Designing a minibinder against a Bacillales helix-turn-helix domain-containing protein

Target sequence: MLSIRLKALRTQQSKTQQEMADLLGITRQGYAKYENNLGEPDNSTLAKLADYFEVSTDYLLGRTDNPESTAMSQQESDIAFKAFNDDPELGVWYKELPKSSEDELRKLRAIWEMIKNEQKK

Starting binder sequence: SNMRMKILKYVEFLAIRQIRYRKKRITLTSVEIVMLEEAGKPKNAATLARTKALYAENRAILAELQEMLKGTQEMLAELQ

All structures and outcomes described here are a model's predictions, plausible but untested by experiment.

1. What happens if Val31Tyr enlarges a residue in the binder's first helix that touches target Ala8? Predicted affinity increases over the starting design. Tyr31 keeps Ala8 and also reaches target Thr11 and Gln12, so its ring probably helps by covering more of that helix. This candidate becomes the reference, the best design so far, on which new mutations are made and judged.

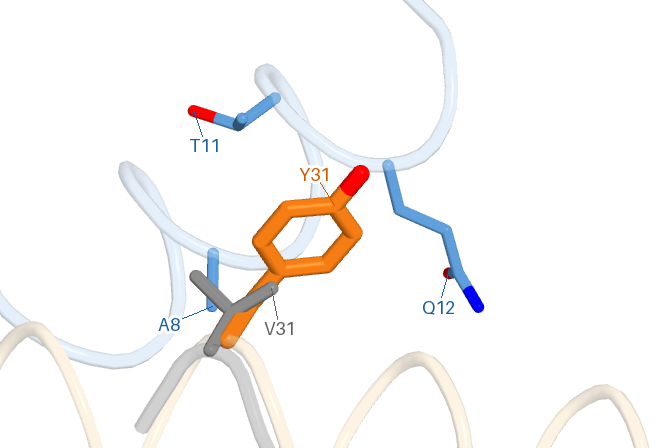
Val31Tyr, with the old side chain gray, the new one orange, and target Ala8, Thr11 and Gln12 blue. Here and below, any dashes link polar atoms that lie close in one sampled model; the description keeps to bonds found in a majority of the models.

2. Binder Arg17 and Gln18 both bond to target Glu104, while binder Glu32 forms a salt bridge with target Arg5 and a hydrogen bond with Tyr59. What does Arg17Ala/Gln18Lys/Glu32Arg do? Computed binding goes down sharply. The model cannot place this binder reliably, so blaming the disrupted polar pairings is only an inference.

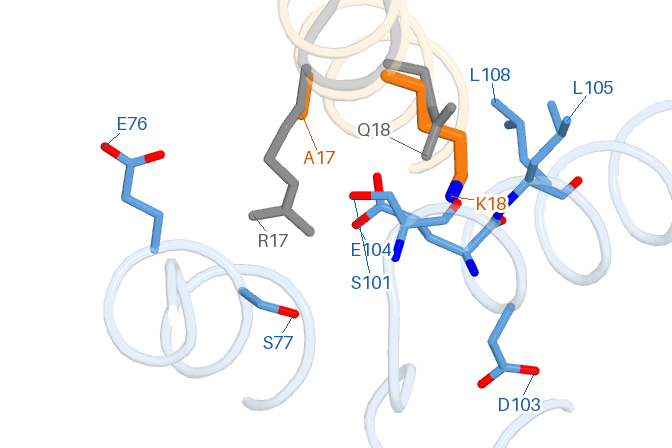
Gln18Lys and Arg17Ala, overlaid on the reference pose, near target Glu76, Ser101 and Glu104.

3. How does Met3Arg/Arg22Pro/Glu78Asp fare, given that binder Met3 touches target Glu89, Leu90 and Trp93, Arg22 pairs with target Glu102, and Glu78 has no lasting partner? Predicted affinity is about the same, and the reference stays. Arg3 keeps only Leu90 and Pro22 loses the salt bridge, but new bonds from binder Asn2 and Lys6 to target Glu89 may compensate.

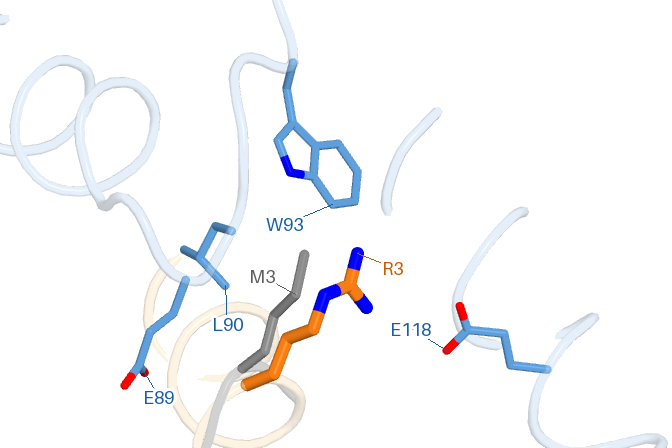
Met3Arg beside target Glu89, Leu90, Trp93 and Glu118.

4. Binder Leu28 nestles among target Ala8, Leu9, Gln12, Tyr59 and Pro67, next to the sites held by binder Tyr31 and Glu32. What follows from Leu28Lys/Tyr31Phe/Glu32Arg? The combination is predicted to destabilize the complex. Lys28 only grazes target Asp65 and Pro67, Phe31 moves to target Met1, Ile4 and Arg5, and Arg32 disengages. Positive charges probably suit this partly nonpolar patch near Arg5 poorly.

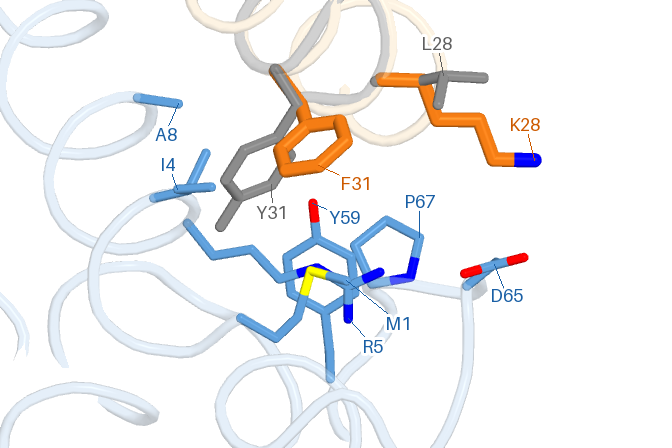
Tyr31Phe and Leu28Lys, with the old binder overlaid on the new pose, near target Met1, Ile4, Arg5, Asp65 and Pro67.

5. What about Leu8Met/Lys24Arg/Met35Val, where Leu8 touches target Ile115, the Lys24 backbone bonds to target Gln12, and Met35 covers target Ile4, Lys7, Ala8 and Thr11? This candidate is more likely to bind, by the model, and becomes the reference. Met8 just brushes Ile115 and Val35 gives up Thr11, while Arg24 hydrogen-bonds to the backbone of target Phe53 and Glu54. Arginine's ability to bridge backbone carbonyls may explain the gain, though its effect is not isolated.

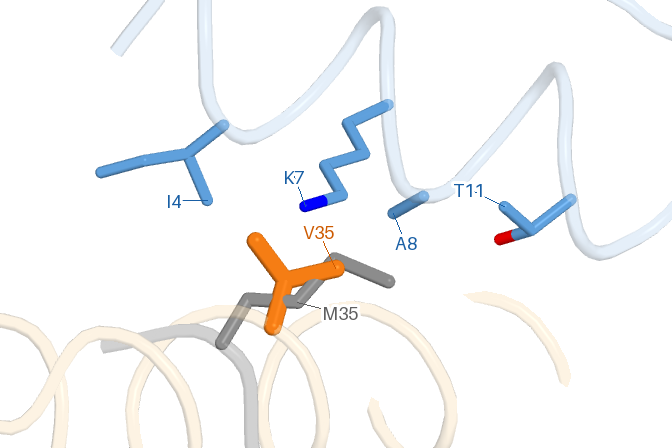
Met35Val against target Ile4, Lys7, Ala8 and Thr11.

6. In the binder, Lys9 lies against target Phe84, Ala15 skims target Leu108, and Glu32 holds target Arg5 and Tyr59. Where does Lys9Asp/Ala15Thr/Glu32Tyr lead? Predicted affinity is much lower. Asp9 and Thr15 keep the same neighbors, but Tyr32 finds no stable partner, making the lost carboxylate the likeliest cause.

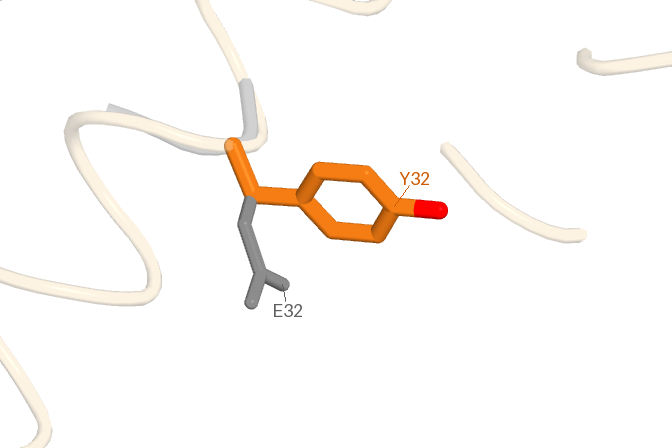
Glu32Tyr, with the old binder overlaid on the new pose and no target residue close enough to draw.

7. How does the complex respond to Lys6Tyr/Ile7Ser/Lys9Ile, when Lys6 pairs with target Asp87 and touches Leu90, Ile7 meets target Trp93 and Ile115, and Lys9 meets target Phe84? Computed binding hardly moves, so the mutations are dropped. Tyr6 loses the salt bridge but keeps Leu90, and Ser7 and Ile9 retain their partners. This stretch appears tolerant, unless opposing effects cancel.

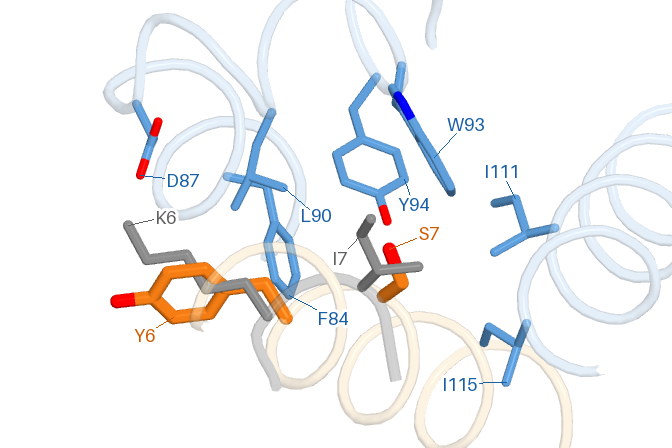
Lys6Tyr and Ile7Ser near target Asp87, Leu90, Trp93 and Ile115.

8. Binder Tyr10 contacts target Phe84, Tyr94 and Ile111; Val35 contacts target Ile4, Lys7 and Ala8; and Met68, in the binder's second helix, contacts target Leu108 and Trp112. What comes of Tyr10Leu/Val35Lys/Met68Ile? Predicted affinity decreases. The binder shifts, Leu10 loses Ile111, Lys35 only grazes Ile4, and Ile68 loses Leu108. Thinner hydrophobic contact is a plausible reason.

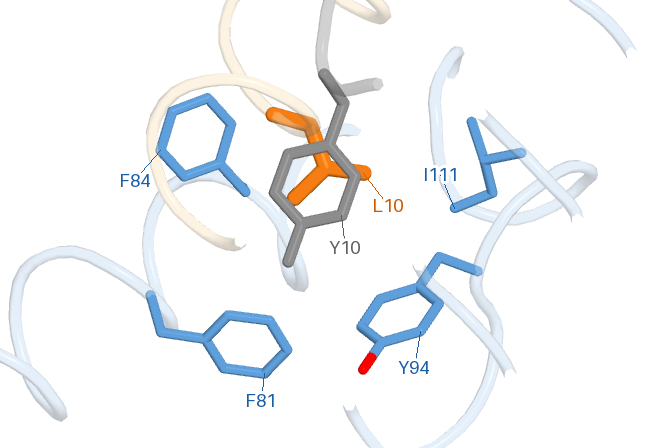
Tyr10Leu among target Phe81, Phe84, Tyr94 and Ile111.

9. What does Glu32Leu do alone, replacing the binder's partner for target Arg5, Ala8 and Tyr59? It is predicted to destabilize the complex greatly. Leu32 makes no lasting contact, the pose changes, and binder Arg24 loses its bonds to the target backbone. Leucine's side chain forms neither salt bridges nor hydrogen bonds, suggesting that these interactions anchor this end of the helix.

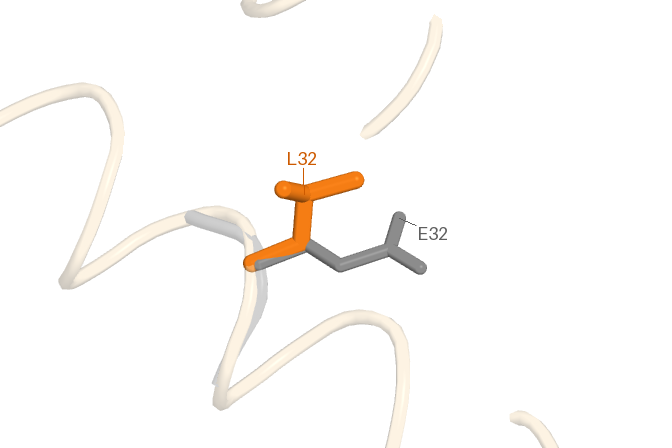
Glu32Leu, with the old binder superimposed on the new pose and no target residue within drawing range.

10. Binder Gln18 hydrogen-bonds to target Glu104 and the Ser101 backbone, and rests against target Leu105 and Leu108. What if Gln18Asn shortens it? Predicted affinity is essentially unchanged, and the reference keeps glutamine. Asn18 preserves the hydrogen bonds while losing the leucine contacts, which therefore seem dispensable here.

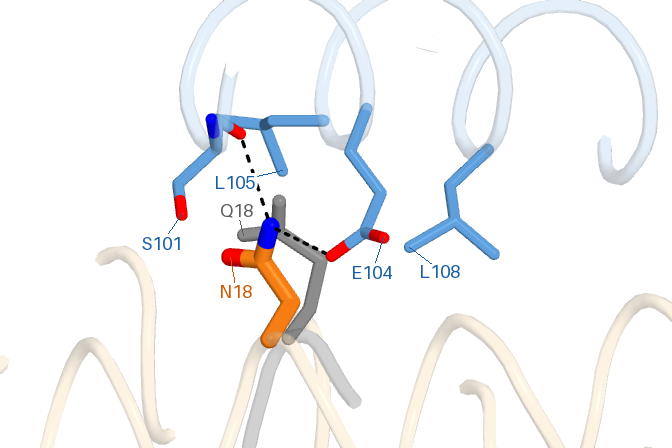
Gln18Asn beside target Ser101, Glu104, Leu105 and Leu108.

11. How does Lys9Gln/Arg24Lys/Glu32Lys turn out, altering the binder's partners for target Phe84, the Phe53 and Glu54 backbone, and Arg5 and Tyr59, respectively? By the model, the candidate is far less likely to bind. Gln9 keeps Phe84, Lys24 moves to target Pro67, and Lys32 loses touch with the target. Removing Glu32 could be explanation enough, and a positive charge near Arg5 may add repulsion.

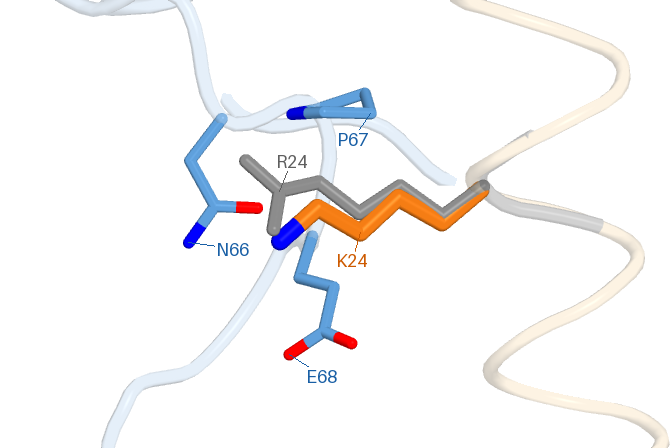
Arg24Lys, with the old binder overlaid on the new pose, near target Asn66, Pro67 and Glu68.

12. Binder Met3 touches target Glu89, Tyr10 touches target Phe84, Tyr94 and Ile111, and Glu64 pairs with target Arg109. What is the effect of Met3Arg/Tyr10Phe/Glu64Arg? Computed binding goes up, and all three mutations enter the reference. Arg3 adds target Leu90 and a salt bridge to Glu118, Phe10 trades Tyr94 for target Ala80 and Phe81, and Arg64 loses the pairing. Without its hydroxyl, the ring may fit this hydrophobic pocket better, although the credit cannot be assigned to one mutation.

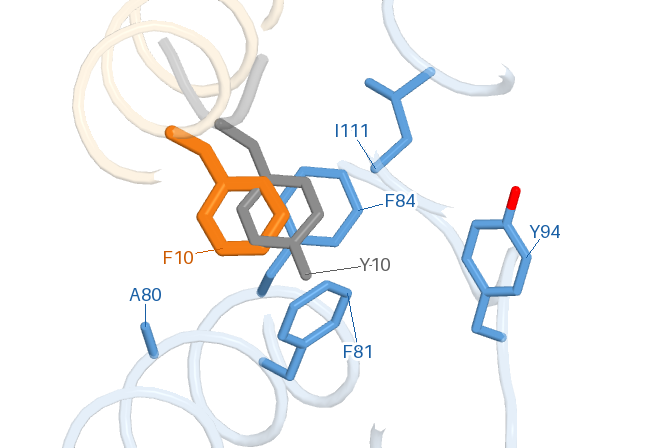
Tyr10Phe among target Ala80, Phe81, Phe84, Tyr94 and Ile111.

13. Binder Met8 now touches target Trp112 and Ile115, Phe10 occupies that pocket, and Val35 meets target Ile4, Lys7 and Ala8. What if Met8Leu/Phe10Tyr/Val35Met restores the starting residues? Predicted affinity is lower. Met35 regains target Thr11, but Leu8 misses Trp112 and Tyr10 leaves target Ala80 and Phe81 for Tyr94. This fits a preference for phenylalanine without proving it.

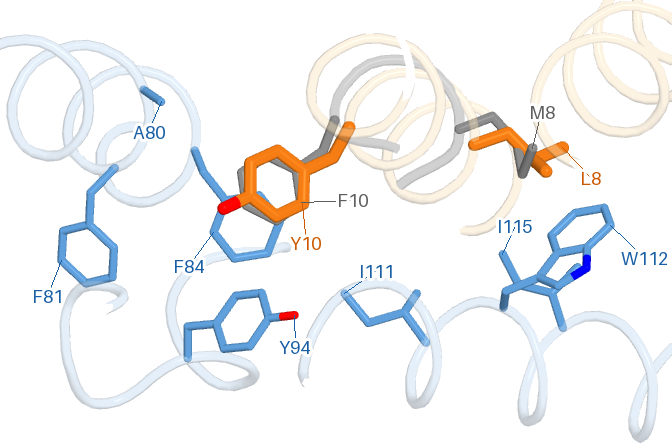
Phe10Tyr and Met8Leu near target Ala80, Phe81, Tyr94, Trp112 and Ile115.

14. What results from Phe10Met/Tyr31His/Ile61Lys, which changes the binder's pocket ring, its ring over target Ala8, Thr11 and Gln12, and a contact with target Leu105? Computed binding goes down. Met10 retains only target Phe84 and His31 loses Thr11. These losses probably outweigh any benefit from Lys61, which keeps Leu105 and adds a salt bridge to target Glu102.

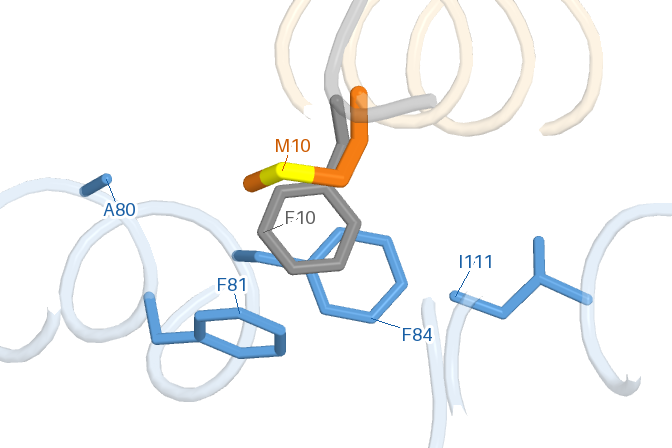
Phe10Met beside target Ala80, Phe81, Phe84 and Ile111.

15. Binder Phe13 rests on target Ala80, Glu32 bonds to target Arg5 and Tyr59, and Glu78 brushes target Gln119. How does Phe13Leu/Glu32Met/Glu78Leu compare with the reference? Predicted affinity decreases steeply. Leu13 scarcely reaches Ala80, and neither Met32 nor Leu78 holds a partner. Losing Glu32 is again the likeliest cause.

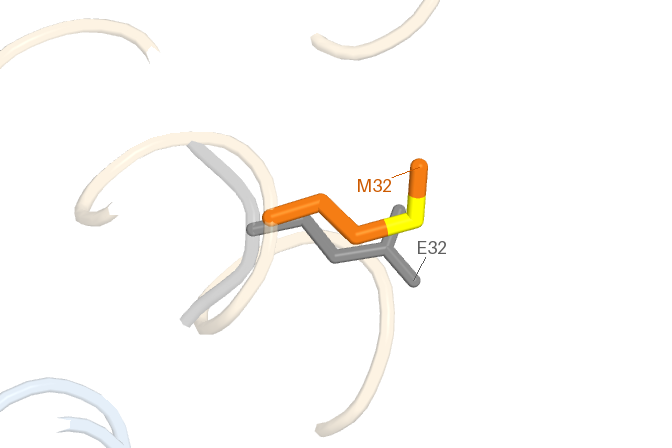
Glu32Met, with the old binder placed on the new pose and no target residue near enough to show.

16. What does Arg4Trp/Arg24Leu/Arg25Lys bring, given that Arg4 pairs with target Glu118, Arg24 bonds to the backbone of target Phe53 and Glu54, and Arg25 engages target Pro67 and Glu102? It is predicted to destabilize the complex severely. Trp4 lies against target Ile115 and Glu118 without a salt bridge, Leu24 moves to Pro67, and Lys25 keeps only the Glu102 pairing. Nonpolar contact probably cannot replace the arginines' polar bonds, though their separate shares are unknown.

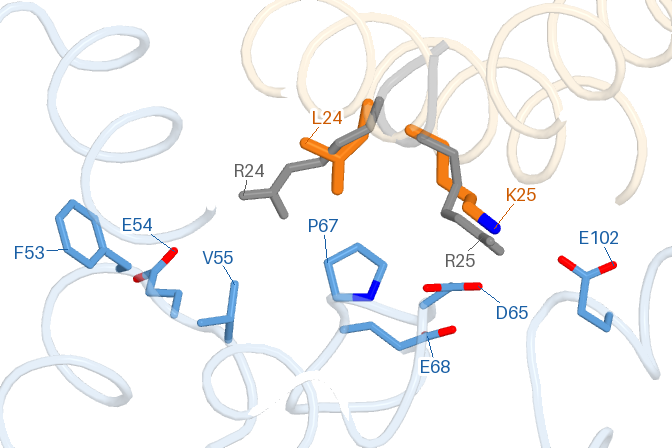
Arg25Lys and Arg24Leu near target Phe53, Glu54, Pro67 and Glu102.

The best design overall is candidate 12, with far higher predicted affinity than the start. It carries Met3Arg/Leu8Met/Tyr10Phe/Lys24Arg/Val31Tyr/Met35Val/Glu64Arg.

Final binder sequence: SNRRMKIMKFVEFLAIRQIRYRKRRITLTSYEIVVLEEAGKPKNAATLARTKALYAENRAILARLQEMLKGTQEMLAELQ

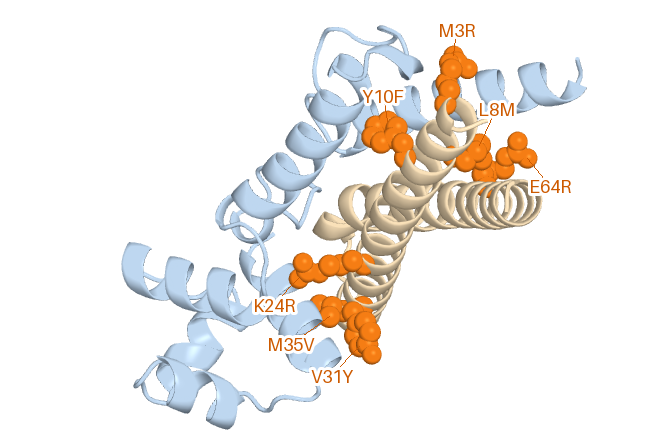
The whole final complex, with the target pale blue, the binder pale orange, and side chains that differ from the start as orange spheres.

The predictions favor a binder whose first helix carries most of the interface. The clearest preferences, each tested alone, are glutamate at 32 to bond with target Arg5 and Tyr59, and tyrosine over valine at 31 to cover target Ala8, Thr11 and Gln12. Grouped mutations also point to phenylalanine at 10 for the pocket around target Phe81 and Phe84, and arginine at 24 for the backbone of target Phe53 and Glu54. Binder position 18 accepts either amide side chain, while nonpolar residues at 61, 68 and 75 line the target helix from Leu105 to Ile115.

Above all, the predictions argue against replacing binder Glu32, whether with a nonpolar, aromatic or positive residue. More tentatively, they disfavor lysine at binder positions 28 and 35, losing the ring at 10, and replacing the arginines at 4, 24 and 25 together.